User: The target is a dinitrogenase iron-molybdenum cofactor biosynthesis domain-containing protein from Bradyrhizobium, and the binder is a nanobody.

Target: MKIDSTTFGTITIDGKTYEHDVVVRLSGEIVKRKKKLSKKLHGTSHVLSEDEARFLFERGCDQVVIGSGQMGNVHLSPEAEAYFERKGCEVLLKPTPEAIQMFNRSRARRIGLFHVTC

Starting nanobody: QVQLQESGGGLVQAGDSLRLSCAASGRIFNIAEMGWFRQAPGKEREFVAGITWAGGRTHYADFVKGRFTISRDNVKNTVYLQMNSLKPEDTAVYYCAARDILSRNFDAERFDYWGQGTQVTVSS

Where do they meet?

Reply: The site spans a target helix bearing Glu81 and Glu85, a strand including Glu90 to Lys94, and nearby loops. The nanobody's CDR2 meets the helix, CDR3 pairs backbone to backbone with the strand, and CDR1 reaches the loops. All structures and binding effects here are predicted, not measured. Numbering is sequential along each chain.

User: Each mutant makes swaps in the template, the best nanobody so far. What does F29N/R57N do?

Reply: It is a large predicted loss. In the template, Phe29 of CDR1 rests on target Gly72 and His75, while Arg57 of CDR2 lies against target Ala82 and forms a salt bridge with Glu85. Asparagine offers neither a ring nor a charge, but the mutant has no reliable bound structure to show which matters.

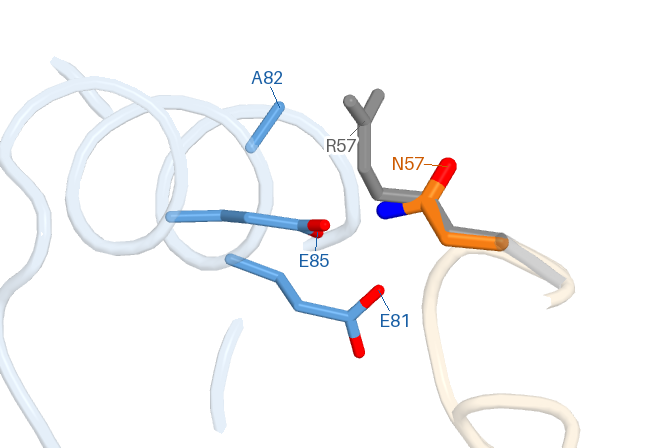
R57N is overlaid on the template's pose, with the old side chain gray, the new one orange, and target Glu81, Ala82 and Glu85 blue. Only one of the repeated predictions is pictured each time, with dashes for its possible hydrogen bonds; the description keeps to bonds found in a majority of the models.

User: And N30S/G55R?

Reply: This is expected to hurt badly. The template's Asn30 hydrogen-bonds to target Ser68, and its Gly55 backbone to target Glu81. Serine may fall short, or arginine may crowd the helix, though the mutant's placement is uncertain.

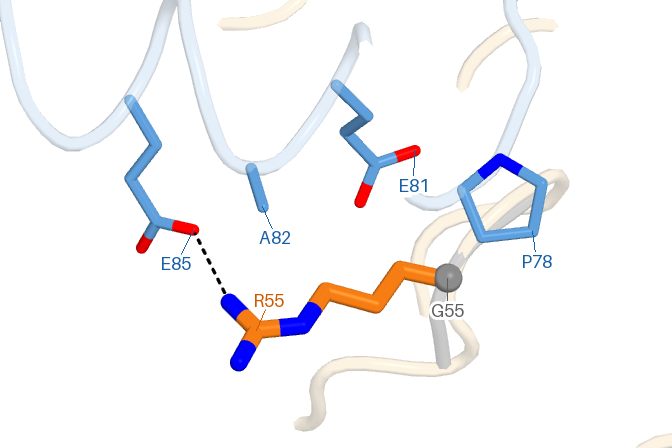
G55R is shown with target Pro78, Glu81, Ala82 and Glu85.

User: What about A54V/R57Y, both in CDR2?

Reply: The predicted effect is strongly negative, and no dependable complex emerges. Branched valine might disturb the backbone hydrogen bond from binder Ala54 to target Glu81, and tyrosine cannot reproduce Arg57's salt bridge to target Glu85.

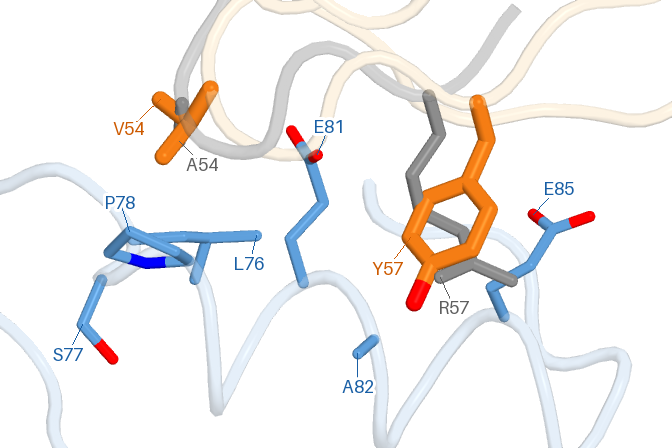
A54V/R57Y appears beside target Pro78, Glu81, Ala82 and Glu85.

User: How does I101W/R110Y fare in CDR3?

Reply: It is expected to be a much weaker binder, with no clear docking position. The template's Ile101 leans on target Leu92, and its Arg110 pairs with target Glu90. Tryptophan's bulk, the missing positive charge, or both could be responsible.

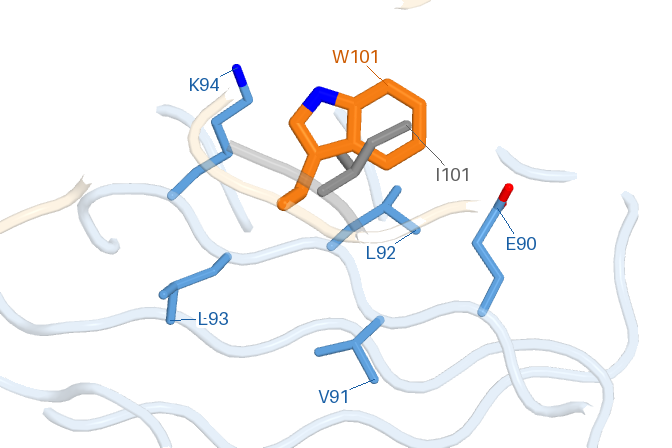
I101W is overlaid on the template's pose beside target Glu90 to Lys94.

User: What happens with N30D/A54G?

Reply: A large predicted loss follows, and the new contacts cannot be trusted. Aspartate puts a charge where binder Asn30 bonds to target Ser68, while glycine may loosen the CDR2 backbone that holds target Glu81.

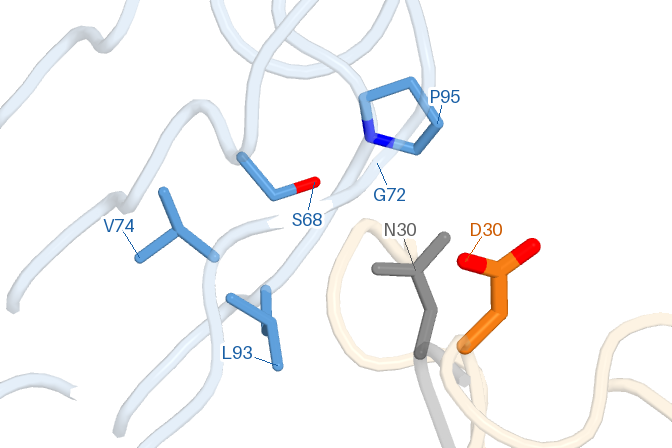
N30D is overlaid on the template's pose near target Ser68, Gly72 and Leu93.

User: And I101L alone?

Reply: That is a large predicted gain, and this mutant becomes the template. Leucine keeps isoleucine's contact with target Leu92 and also lies against Glu90. Moving the side chain's branch away from the backbone may let CDR3 fit the strand better, though the added contact hardly explains so large an effect.

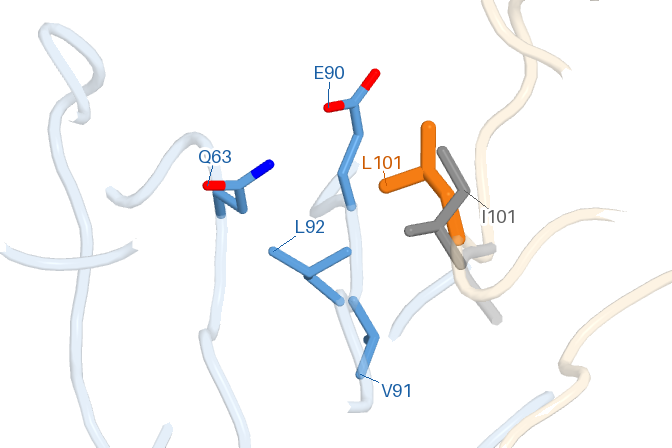
I101L is shown with target Gln63, Glu90, Val91 and Leu92.

User: What does L101F do at the same position?

Reply: It is expected to hurt, so leucine stays. Phenylalanine still touches target Glu90 and Leu92, and binder Arg57 picks up target Pro78. In CDR1, however, Phe29 leaves target Gly72, and Asn30 loses target Ser68 and Leu93. The ring may shift the whole nanobody.

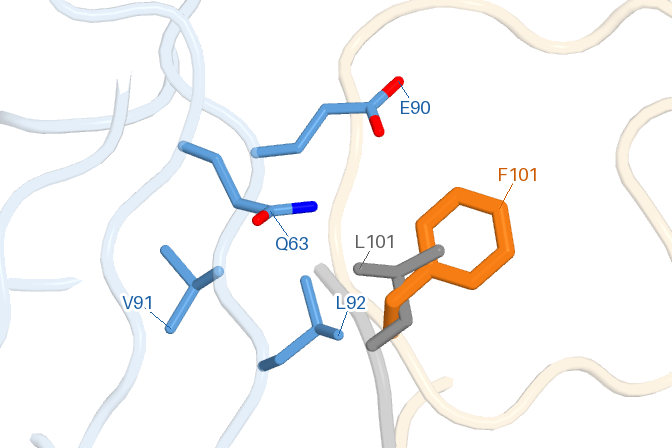
L101F appears against target Gln63, Glu90, Val91 and Leu92.

User: How about G56Y/L102K?

Reply: The predicted effect is strongly negative, with no settled binding mode. The template's Gly56 only grazes target Glu81, but its Leu102 nestles against target Glu81, Glu85 and Val91, and shares a backbone hydrogen bond with Val91. Burying lysine there may be costly despite the nearby acids, or tyrosine may distort CDR2.

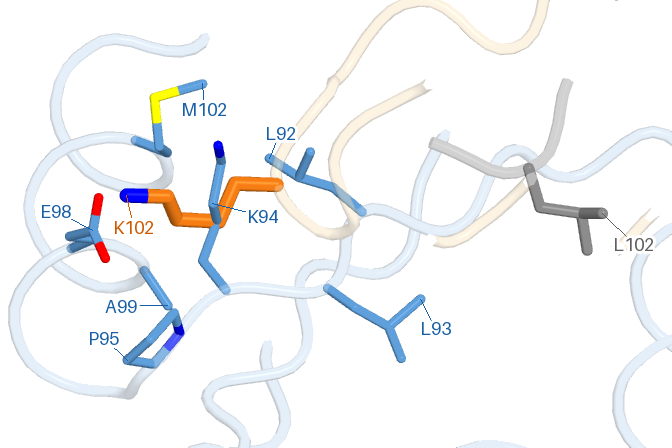
L102K is overlaid on the template's pose, with target Leu92, Leu93, Lys94 and Glu98 drawn.

User: What comes of A32L/D100E?

Reply: The pair is expected to help, and both swaps enter the template. In CDR1, Ala32 scarcely reaches the target, whereas leucine meets its hydrophobic Leu76, Val91 and Leu93. In CDR3, Glu100 keeps aspartate's backbone bond to target Leu93 and salt bridge to Lys94, but sits near the like charge of target Glu98. Filling the hydrophobic patch is a plausible cause, although neither swap is isolated.

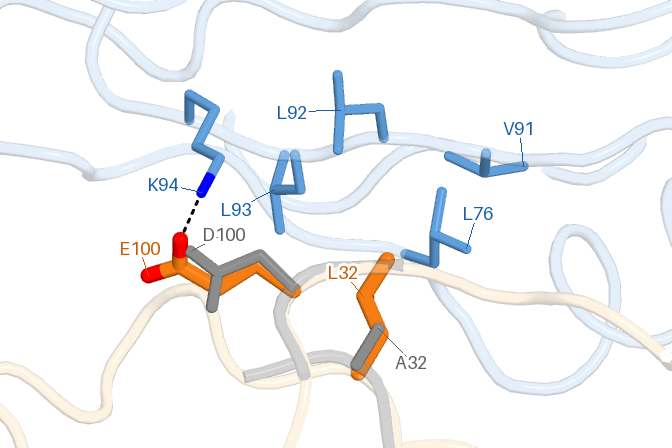
A32L/D100E is shown with target Leu76, Val91, Leu93 and Lys94.

User: And R27Y/A54K?

Reply: This mutant is expected to be a weaker binder. Arg27 in CDR1 lies on target Pro95 and pairs with Glu98, while tyrosine merely brushes target Met71 and Gly72. Binder Lys54 keeps the backbone bond to target Glu81 and reaches His75, but binder Thr52 loses its packing against Glu81. Either disruption could contribute.

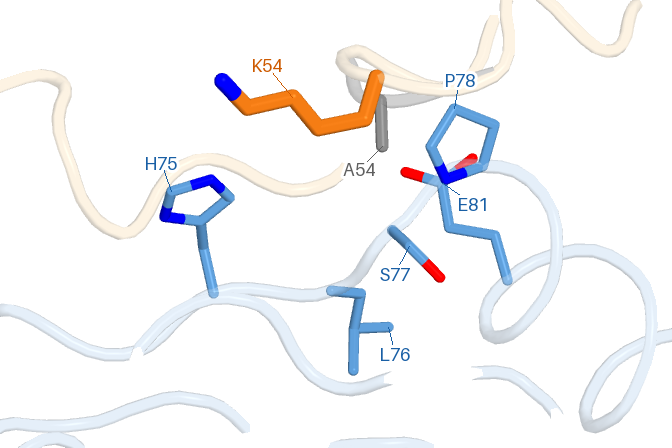
A54K appears near target His75, Pro78 and Glu81.

User: What is the effect of R57L/S103R?

Reply: It is a large predicted loss. Binder Leu57 gives up arginine's contacts with target Ala82 and Glu85. In CDR3, Arg103 replaces serine's hydrogen bond to target Glu90 with a salt bridge, but binder Arg110 loses its own bridge there. The new charge pair seems only to displace an existing one.

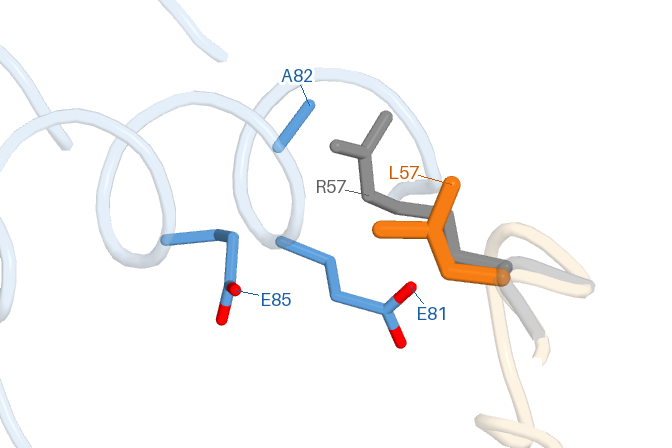
R57L is shown with target Glu81, Ala82 and Glu85.

User: How does L32E do?

Reply: It is expected to hurt greatly, and the mutant cannot be placed reliably. Binder Leu32 sits against target Leu76, Val91 and Leu93, where a carboxylate would probably shed water without finding a polar partner.

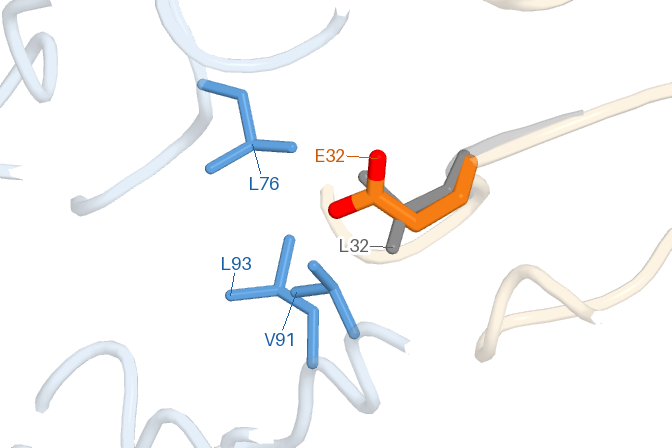
L32E is overlaid on the template's pose by target Leu76, Val91 and Leu93.

User: What about A54D/L101W?

Reply: A much weaker binder is expected, with no convincing bound arrangement. Aspartate brings negative charge where binder Ala54 bonds to acidic target Glu81. Tryptophan may also be too large for Leu101's place against target Glu90.

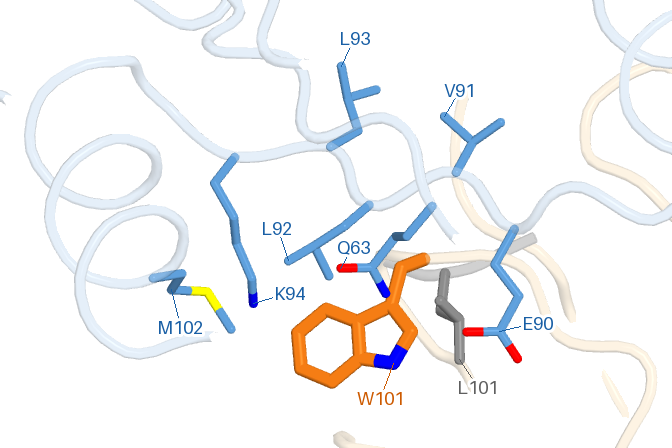
L101W is overlaid on the template's pose near target Gln63, Glu90 and Leu92.

User: And S103Y?

Reply: The predicted effect is strongly negative. Tyrosine still touches target Glu90 but loses serine's hydrogen bond to it. This CDR3 position seems to need a short side chain that holds its hydroxyl close to the backbone.

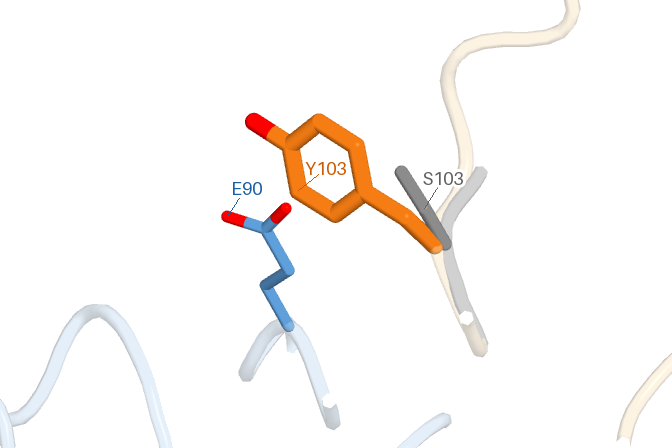
S103Y is shown beside target Glu90.

User: What does E33Q/E100N do?

Reply: It is expected to be a stronger binder and becomes the template. Binder Glu33 has no stable contact, and glutamine only skims target Glu85. Binder Asn100 keeps the backbone bond to target Leu93, trades the Lys94 salt bridge for a hydrogen bond, and removes the like charge near target Glu98. Binder Asn30 also gains a bond to the backbone of target Gly72. Shedding two negative charges probably suits this acidic site, though each swap's share is unknown.

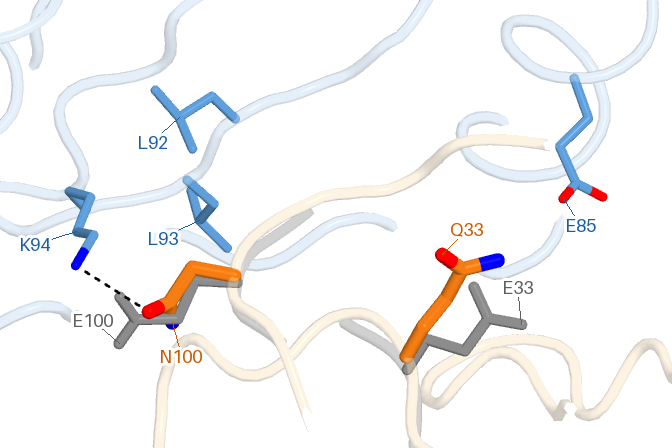
E33Q/E100N appears with target Glu85, Leu92, Leu93 and Lys94.

User: How does L101M compare?

Reply: The predicted effect is about neutral, so the template keeps leucine. Methionine holds on to target Leu92 but not Glu90, suggesting that an aliphatic chain of suitable shape matters more here than the Glu90 contact.

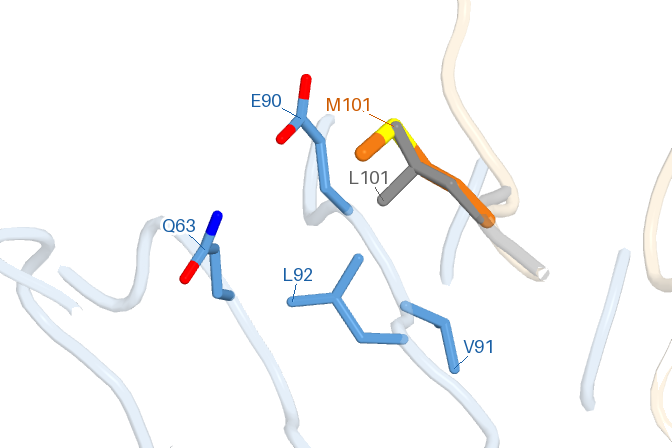
L101M is shown with target Gln63, Glu90, Val91 and Leu92.

User: What about A54K/G55T?

Reply: That is a large predicted loss. Binder Lys54 keeps alanine's contacts and adds packing against target His75 and Glu81. Binder Thr55 touches target Pro78 and Ala82 but lacks glycine's backbone bond to Glu81. Meanwhile, binder Thr52 switches from target Glu81 to Glu85, and binder Leu32 loses target Leu76. Extra packing apparently cannot repay the broken hydrogen bonds around Glu81.

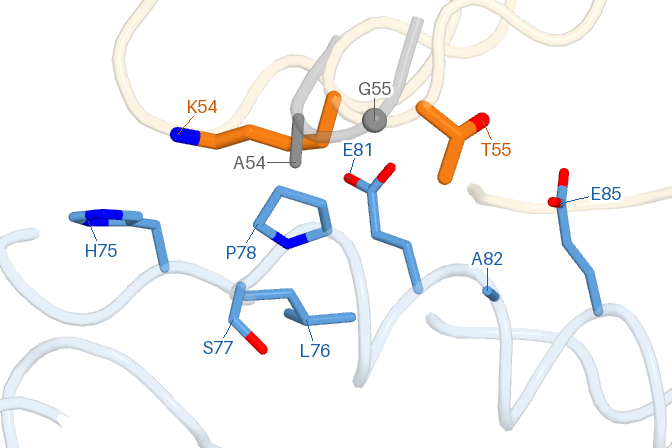
A54K/G55T appears near target His75, Pro78, Glu81 and Ala82.

User: And R57K?

Reply: Essentially no change is predicted, and arginine stays. Lysine loses the contact with target Ala82 but keeps the Glu85 salt bridge, while binder Ala54 gains packing against target Glu81. Positive charge seems to be what counts at this CDR2 position.

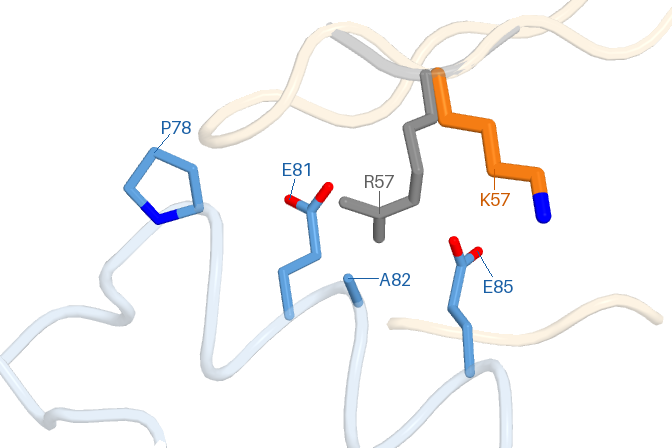
R57K is shown with target Pro78, Glu81, Ala82 and Glu85.

User: Which design is best overall?

Reply: The template carrying A32L/E33Q/D100N/I101L, which is expected to be a much stronger binder than the starting nanobody.

Its sequence: QVQLQESGGGLVQAGDSLRLSCAASGRIFNILQMGWFRQAPGKEREFVAGITWAGGRTHYADFVKGRFTISRDNVKNTVYLQMNSLKPEDTAVYYCAARNLLSRNFDAERFDYWGQGTQVTVSS

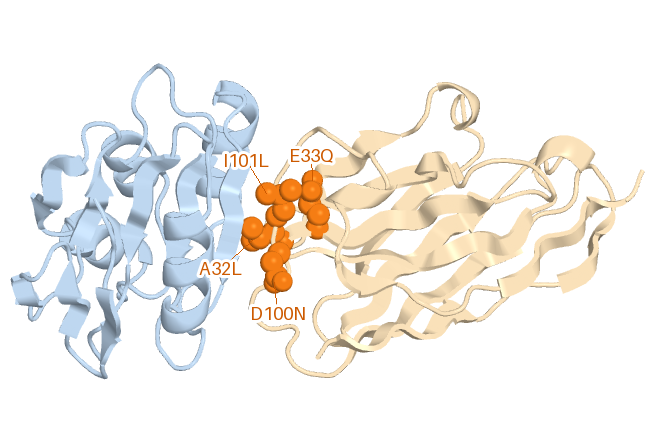
The whole final complex shows the target in pale blue and the binder in pale orange, with side chains that differ from the start as orange spheres.

User: So what does this target want from a binder?

Reply: Along the strand, the predictions favor backbone pairing from binder positions 100 and 102 to target Leu93 and Val91. In CDR3, they favor neutral asparagine at 100, leucine or methionine at 101 against target Leu92, and Leu102 retained, with small Ser103 and positive Arg110 engaging target Glu90.

At the helix, they favor a compact CDR2, with Thr52, Ala54 and Gly55 hydrogen-bonding to target Glu81, and arginine or lysine at 57 facing target Glu85. In CDR1, they favor hydrophobic Leu32 on the target's Leu76, Val91 and Leu93 patch, neutral Gln33, polar Asn30 by target Ser68, and Arg27 opposite target Glu98.

Single swaps argue against an acid at binder position 32 and aromatic rings at 101 or 103. Paired swaps suggest, less firmly, avoiding bulk at 54 and 55, charge at 102, and loss of the salt bridges to the target's glutamates.